Editing a minibinder against Streptococcus protein YaaA

The binder covers a surface of Streptococcus protein YaaA where an exposed beta strand runs beside a largely hydrophobic patch bordered by helices. The starting design, a 63-residue minibinder, pairs its own strand with the target's and lays two helices over the patch. All structures and binding outcomes here are computed, and none is measured.

Target sequence, possibly one domain of the protein: MKILIPTAKEMNTDLPSIEAIPLKPESQTVLDALALYSASQLESFYKVSAEKAAEEFQNIQALKRQTAQHYPALKLFDGLMYRNIKRDKLTEAEQDYLENHVFITSALYGVVPALSPMAPHRLDFLMKLKVAGKTLKSHWKAVYDEALKKEEVIFSLVIRV

Starting binder: MTLREYLRNIIEAADKAAKEAGKKLRVNASAESSLEEILELADKAVDLDEKGGVPNITITIDL

Modelled complex:
């Protein structure tokens, strides 16, 4: 079975970094679209302060330059839900469950294991980013369908507006 | 924790976050669902998955 968890807006980088993995082609296309935004355009796009928009701008530029620090995704996301998931003092069995059964659905990275390397980013599937003339959902549809077509139960948590 | 217990922990964490936002969880339908109903559904999903040989089945919880 697969358990799918959405990203969170809050990030915690006060933890050991880990080695990055190469972005998928579909992730690179999304990153390139985000990288066209100025810091002031990100302020409107994310509906955040100028200070937070500048921070998100630097996160996008760091990814584009391959200088971004990466962290285990389950520990990087620090919204209230993530803070209440058991992610500390994991047994070997619990680590195996996270590697094989728990996935994070990112509009930047796609569907990845919960402990996979991620850099700080702010993007969800509800955002109105055009990627090669498509919505984020349409851009990811074929890749998402292929990753999840196994004969198994999928338990999916999804953000609604 | 077992996989079942881990899934229950994730759902309870999501419910706590929803309550802080003044929201309730719901199964992919228009009606709001109780935590107990969602945990029962999760238990049934784990039981079904443990049997094996199931078709591709997706259960969606709206946060």

Each variant is made from the incumbent, the best design so far, and compared with it. Edits are always to the binder.

Variant 1, Ile59Thr in the binder's strand, is less likely to bind, by the model. Ile59 rests against target Phe155 and makes backbone hydrogen bonds with target Ile154 and Ser156, while threonine holds no lasting contact. The pairing probably needs a hydrophobic side chain to support it.

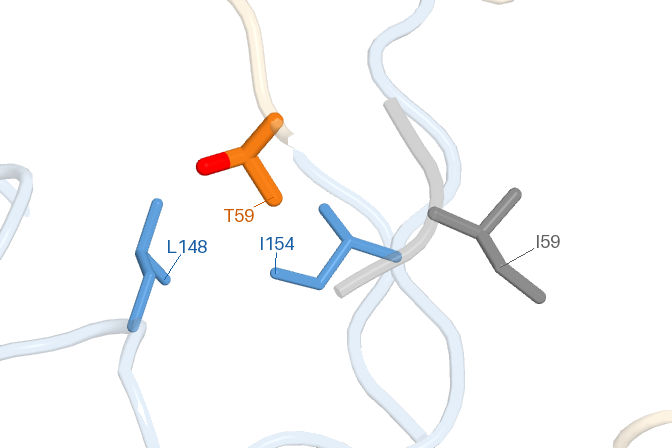
Ile59Thr near target Leu148 and Ile154, with the old side chain gray, the new one orange and target residues blue. Each close-up shows one of several predicted models, with close polar atoms joined by dashes; some don't hold up in repeat predictions, and the text doesn't count them.

Variant 2, Asn56His in the same strand, leaves predicted binding about level. Asparagine hydrogen-bonds to the backbone of target Leu148 and Lys150, whereas histidine only grazes that region, so those bonds seem dispensable or compensated. The start remains the incumbent.

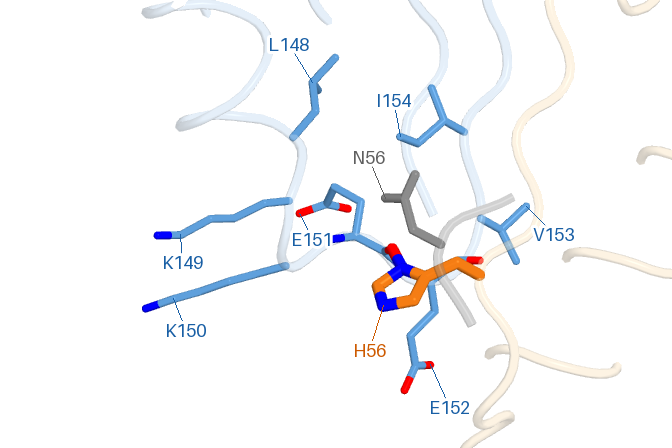
Asn56His beside target residues Leu148 through Ile154.

Variant 3, Ala45Leu in the second helix, is about as likely to bind in the model. Leucine reaches target Phe155, which alanine hardly meets, but the added contact brings no clear benefit and is not kept.

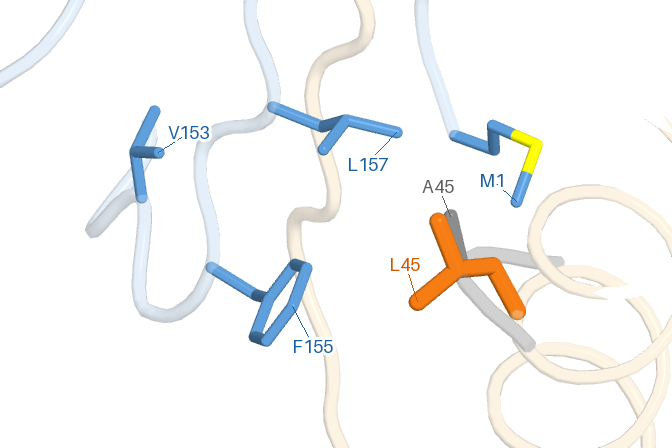
Ala45Leu with target Met1, Val153 and Phe155.

Variant 4 combines Tyr6Arg, Asn28Asp and Asn56His, and the model finds it less likely to bind. Tyr6, in the first helix, lies against target Ile85, Lys86, Leu98 and Val102. Arginine gains a salt bridge to target Glu94 but gives up packing against Ile85 and Lys86. Binder loop residue 28 stays off the target, His56 meets target Ile154, and the pose shifts. Losing the aromatic ring is a plausible cause, though not an isolated one.

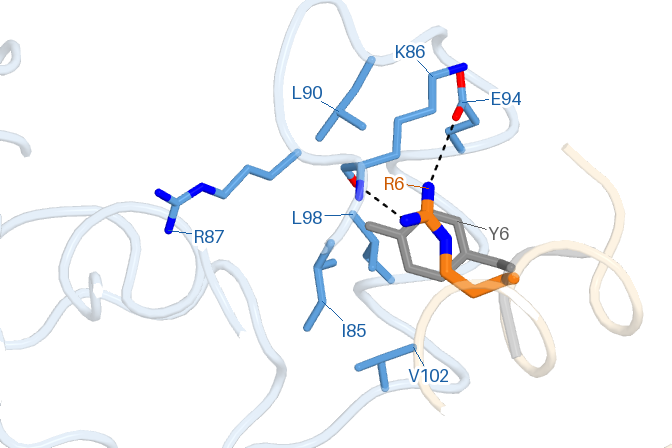
Tyr6Arg among target Ile85, Lys86, Glu94, Leu98 and Val102.

Variant 5, with Ala17Leu, Val54Pro and Pro55Leu, is more likely to bind, by the model. In the first helix, Leu17 keeps alanine's contact with target Met81, and Pro54, like valine, only skims a target loop. Leu55 leans on target Val153 and pairs with the backbone of Glu152 and Ile154, formerly the partners of binder Ile57. The strand slides by two residues, bringing Ile57 onto target Phe155. Proline lacks a backbone amide hydrogen, so replacing it at 55 may allow this pairing, but the edits are not tested separately. All three pass into the new incumbent.

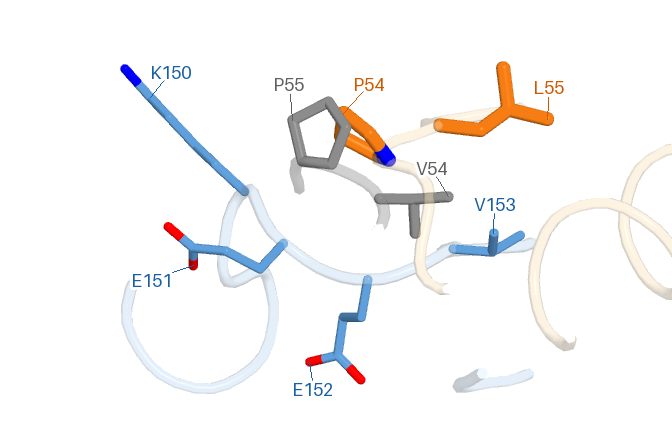
Pro55Leu and Val54Pro by target Lys150 through Val153, with the old binder overlaid on the new pose.

Variant 6 applies Asn56His to this incumbent and comes out less likely to bind in the model. Histidine settles against target Ile154, which asparagine now only brushes, while binder Leu48 loses target Val153. The shifted strand may explain why a previously neutral edit now carries a cost.

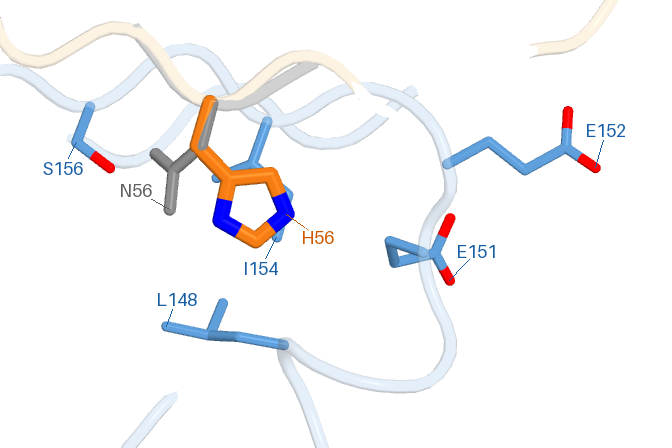
Asn56His with target Leu148, Ile154 and Ser156.

Variant 7 carries Ala13Val, Asp49Leu and Ile57Ala, and is predicted to be far less likely to bind. Val13 keeps alanine's partners, target Met81 and Asn84. In the second helix, Leu49 cannot make aspartate's hydrogen bond to the backbone of target Met1. Ala57 loses target Phe155, and the strand slips back to its original register. Either loss could contribute.

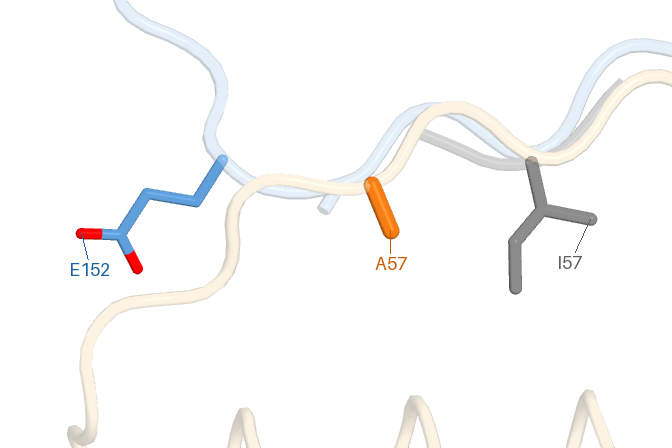
Ile57Ala near target Glu152, with the old binder overlaid on the new pose.

Variant 8 makes Leu3Arg, Ile10Val and Ala13Gln in the first helix, and the model rates it far less likely to bind. In the incumbent, Leu3 contacts target Met1, Tyr97 and His101, Ile10 sits among target Ile5, Ile85, Val102 and Leu157, and Ala13 fits against target Met81 and Asn84. The variant cannot be placed reliably, so its contacts are unknown. Larger polar groups and a shortened hydrophobic one presumably suit this close-fitting face poorly.

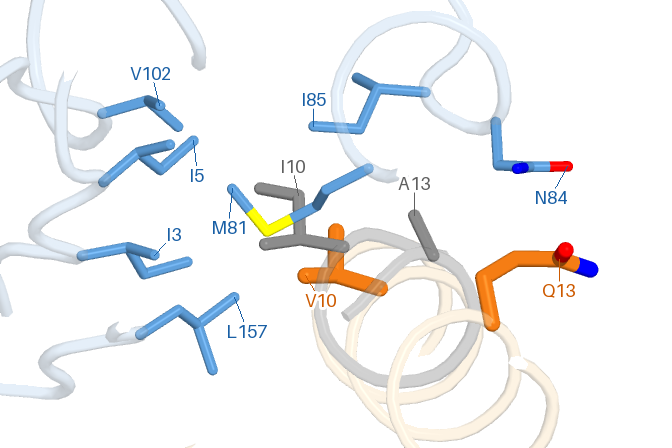
Ile10Val and Ala13Gln with target Ile5, Met81, Asn84 and Ile85.

With Leu3Met, Glu20Lys and Leu63Phe, variant 9 is far less likely to bind, by the model. Met3 keeps leucine's side-chain partners. Lys20 still touches target Leu80 but puts a positive charge near target Arg83. At the binder's end, Phe63 loses leucine's contact with target Ile159 and its backbone pairing with Arg160. Repulsion and a loosened terminus are both possible causes.

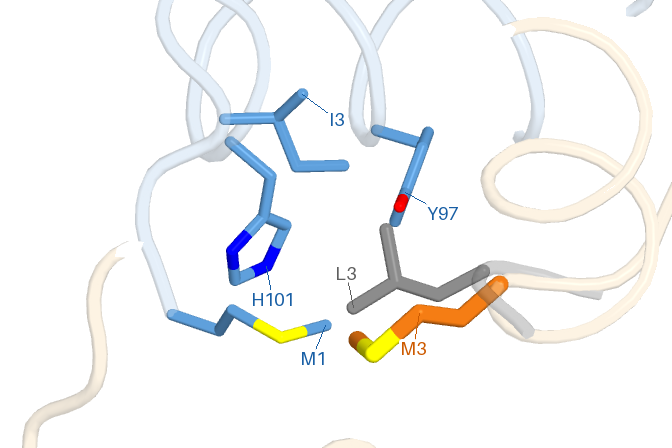
Leu3Met with target Met1, Ile3, Tyr97 and His101.

Variant 10, Leu7Ser in the first helix, lowers the predicted likelihood of binding. Leucine covers target Ile3 and Phe155, whereas serine scarcely reaches target Met1 and Ile3. A small hydroxyl side chain probably leaves this hydrophobic spot underfilled.

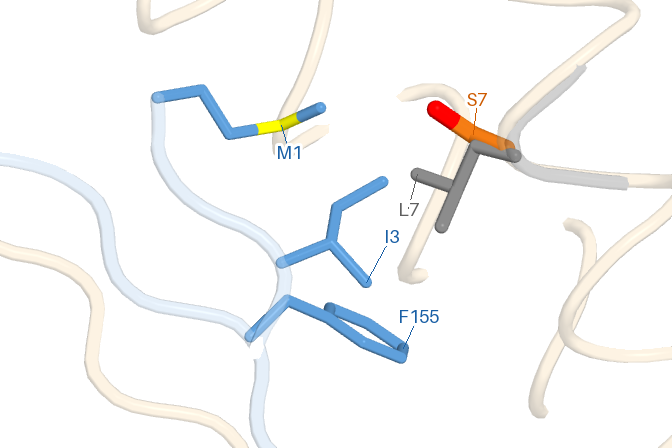
Leu7Ser beside target Met1, Ile3 and Phe155.

Variant 11 brings Ala45Glu, Asp49Met and Ile59Glu, and modelled binding becomes far less likely. Glu45 presses against target Met1, Val153 and Phe155, which alanine only skims. Met49 drops the hydrogen bond to target Met1, Glu59 loses both target Phe155 and its strand pairing, and the pose shifts. Carboxylates are costly to remove from water, so placing them by this nonpolar patch is a likely contributor.

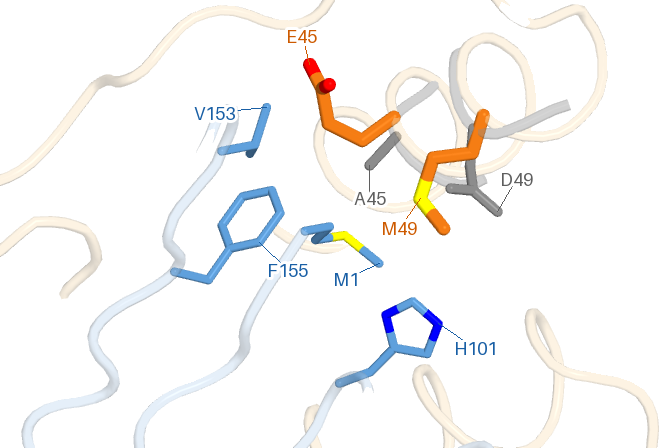
Asp49Met and Ala45Glu with target Met1, His101, Val153 and Phe155.

For variant 12, Ile59Phe, the model makes binding far less likely. The ring still reaches target Phe155 and adds Val153, but its backbone partners change from target Ser156 and Val158 to Ile154 and Ser156, the original register. Given the threonine result, position 59 appears to need isoleucine's size and shape as well as its hydrophobicity.

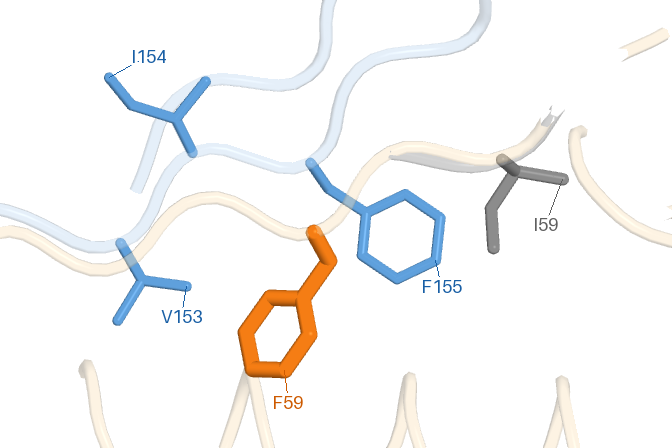
Ile59Phe by target Val153, Ile154 and Phe155, with the old binder overlaid on the new pose.

Variant 13, Leu63Lys, is less likely to bind in the model. Leucine lies on target Ile159 and pairs with the backbone of target Arg160, and lysine keeps neither interaction. Since phenylalanine also loses them in variant 9, a moderately sized aliphatic side chain seems to hold this end down.

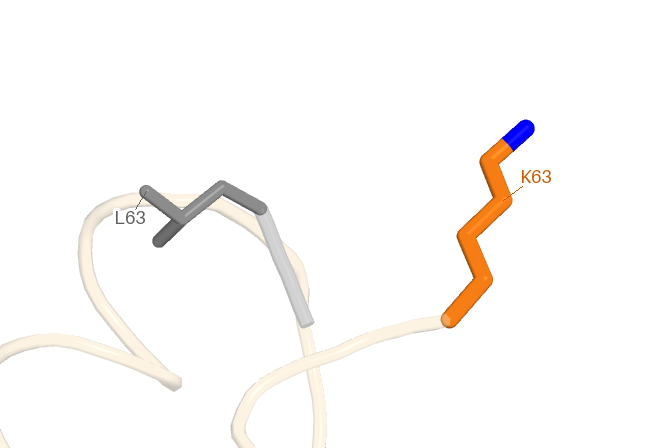
Leu63Lys, with no target residue near enough to draw.

Variant 14, Ile38Asn in the second helix, makes predicted binding less likely. Isoleucine has only a glancing contact with target Phe155, and asparagine has no steady one. So small a loss explains little, and the isoleucine may instead support the binder's own core.

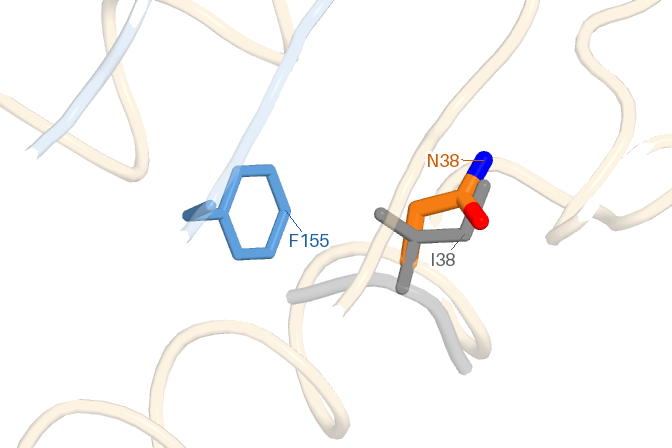
Ile38Asn near target Phe155.

Variant 15, Ala29Gly in a binder loop, is far more likely to bind, by the model. Neither residue has a steady contact with the target. Elsewhere, binder Ala13 gains target Ile85, while other contacts lapse, including that of binder Ile10 with target Val102. These changes do not explain the result, though glycine may permit a more comfortable loop shape. This variant becomes the incumbent.

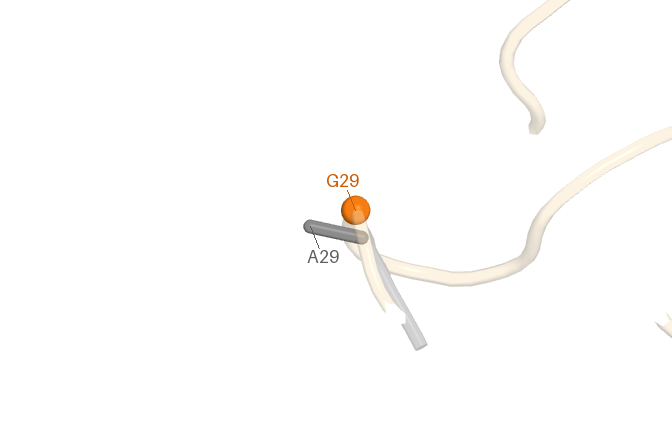
Ala29Gly, with no target residue near enough to draw.

Variant 16 joins Ala45Leu, Leu55Lys and Asn56Lys, and the model judges it less likely to bind. Leu45 makes fuller contact with target Val153 and Phe155, and Lys56 hydrogen-bonds to the backbone of target Leu148. Lys55 keeps target Glu152 and Val153 but loses leucine's backbone bond to Ile154. Weaker pairing may outweigh the gains, although no single edit can be blamed.

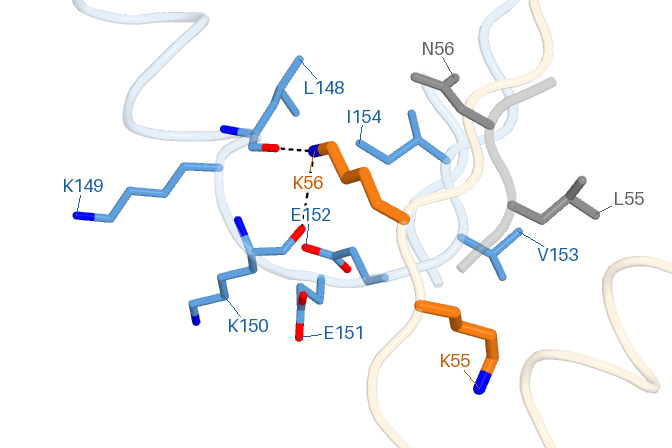
Leu55Lys and Asn56Lys along target residues Leu148 through Ile154.

Variant 17, Ile38Val, leaves the modelled likelihood of binding about the same, and the incumbent stays. Both side chains just brush target Phe155. Set beside the asparagine result, this suggests that nonpolar character matters more here than exact size.

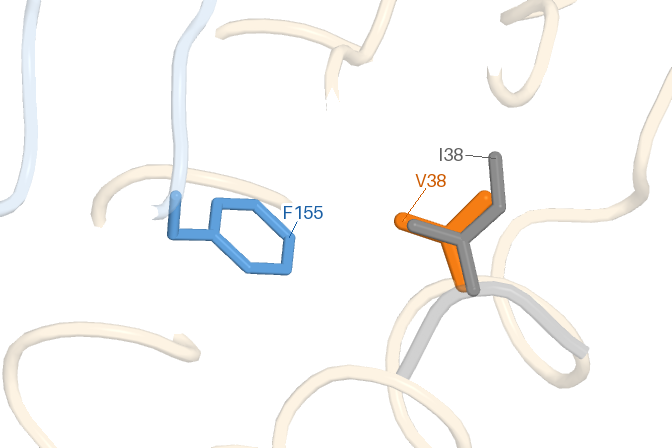
Ile38Val near target Phe155.

Variant 18, Asn56Tyr, is about as likely to bind as the incumbent, by the model. Tyrosine rests on target Ile154, which asparagine only grazes. As with histidine, reaching that residue brings no evident gain, and the edit is not kept.

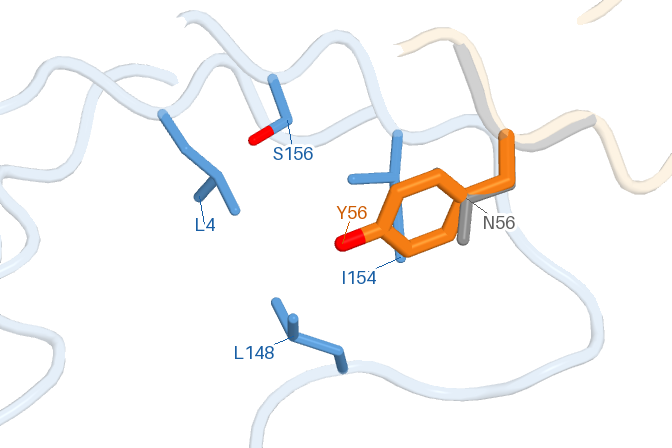
Asn56Tyr with target Leu4, Leu148, Ile154 and Ser156.

The best design overall is variant 15, which carries Ala17Leu, Ala29Gly, Val54Pro and Pro55Leu. By the model it is far more likely to bind than the start, and its interface is predicted with confidence.

Final binder: MTLREYLRNIIEAADKLAKEAGKKLRVNGSAESSLEEILELADKAVDLDEKGGPLNITITIDL

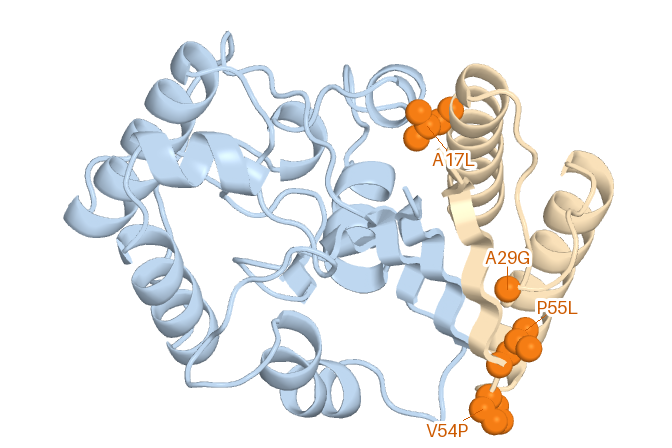
The final complex, with the target pale blue, the binder pale orange and the side chains that differ from the start as orange spheres.

Against this target, the predictions favor a binder strand that pairs along target Glu152 to Arg160, with a residue able to donate a backbone hydrogen bond at binder position 55. Aliphatic side chains line that strand: Leu55 on target Val153, Ile57 and Ile59 on target Phe155, and Ile61 and Leu63 on target Ile159. The first helix covers the neighboring patch with hydrophobic Leu3, Leu7, Ile10 and Leu17, aromatic Tyr6 and small Ala13, while Asp49 in the second helix hydrogen-bonds to the backbone of target Met1. Single edits support the choices at binder positions 7, 59 and 63, and the others rest on contacts or combined edits. Away from the main contacts, the predictions favor glycine at 29 and a nonpolar residue at 38.

They disfavor polar or charged side chains facing target Phe155 and Ile159, an aromatic ring at binder position 59, and changes that return the strand to its original register. Positive charge near target Arg83 is also suspect, though less certainly, and extra bulk at binder positions 45 and 56 adds contact without improving predicted binding.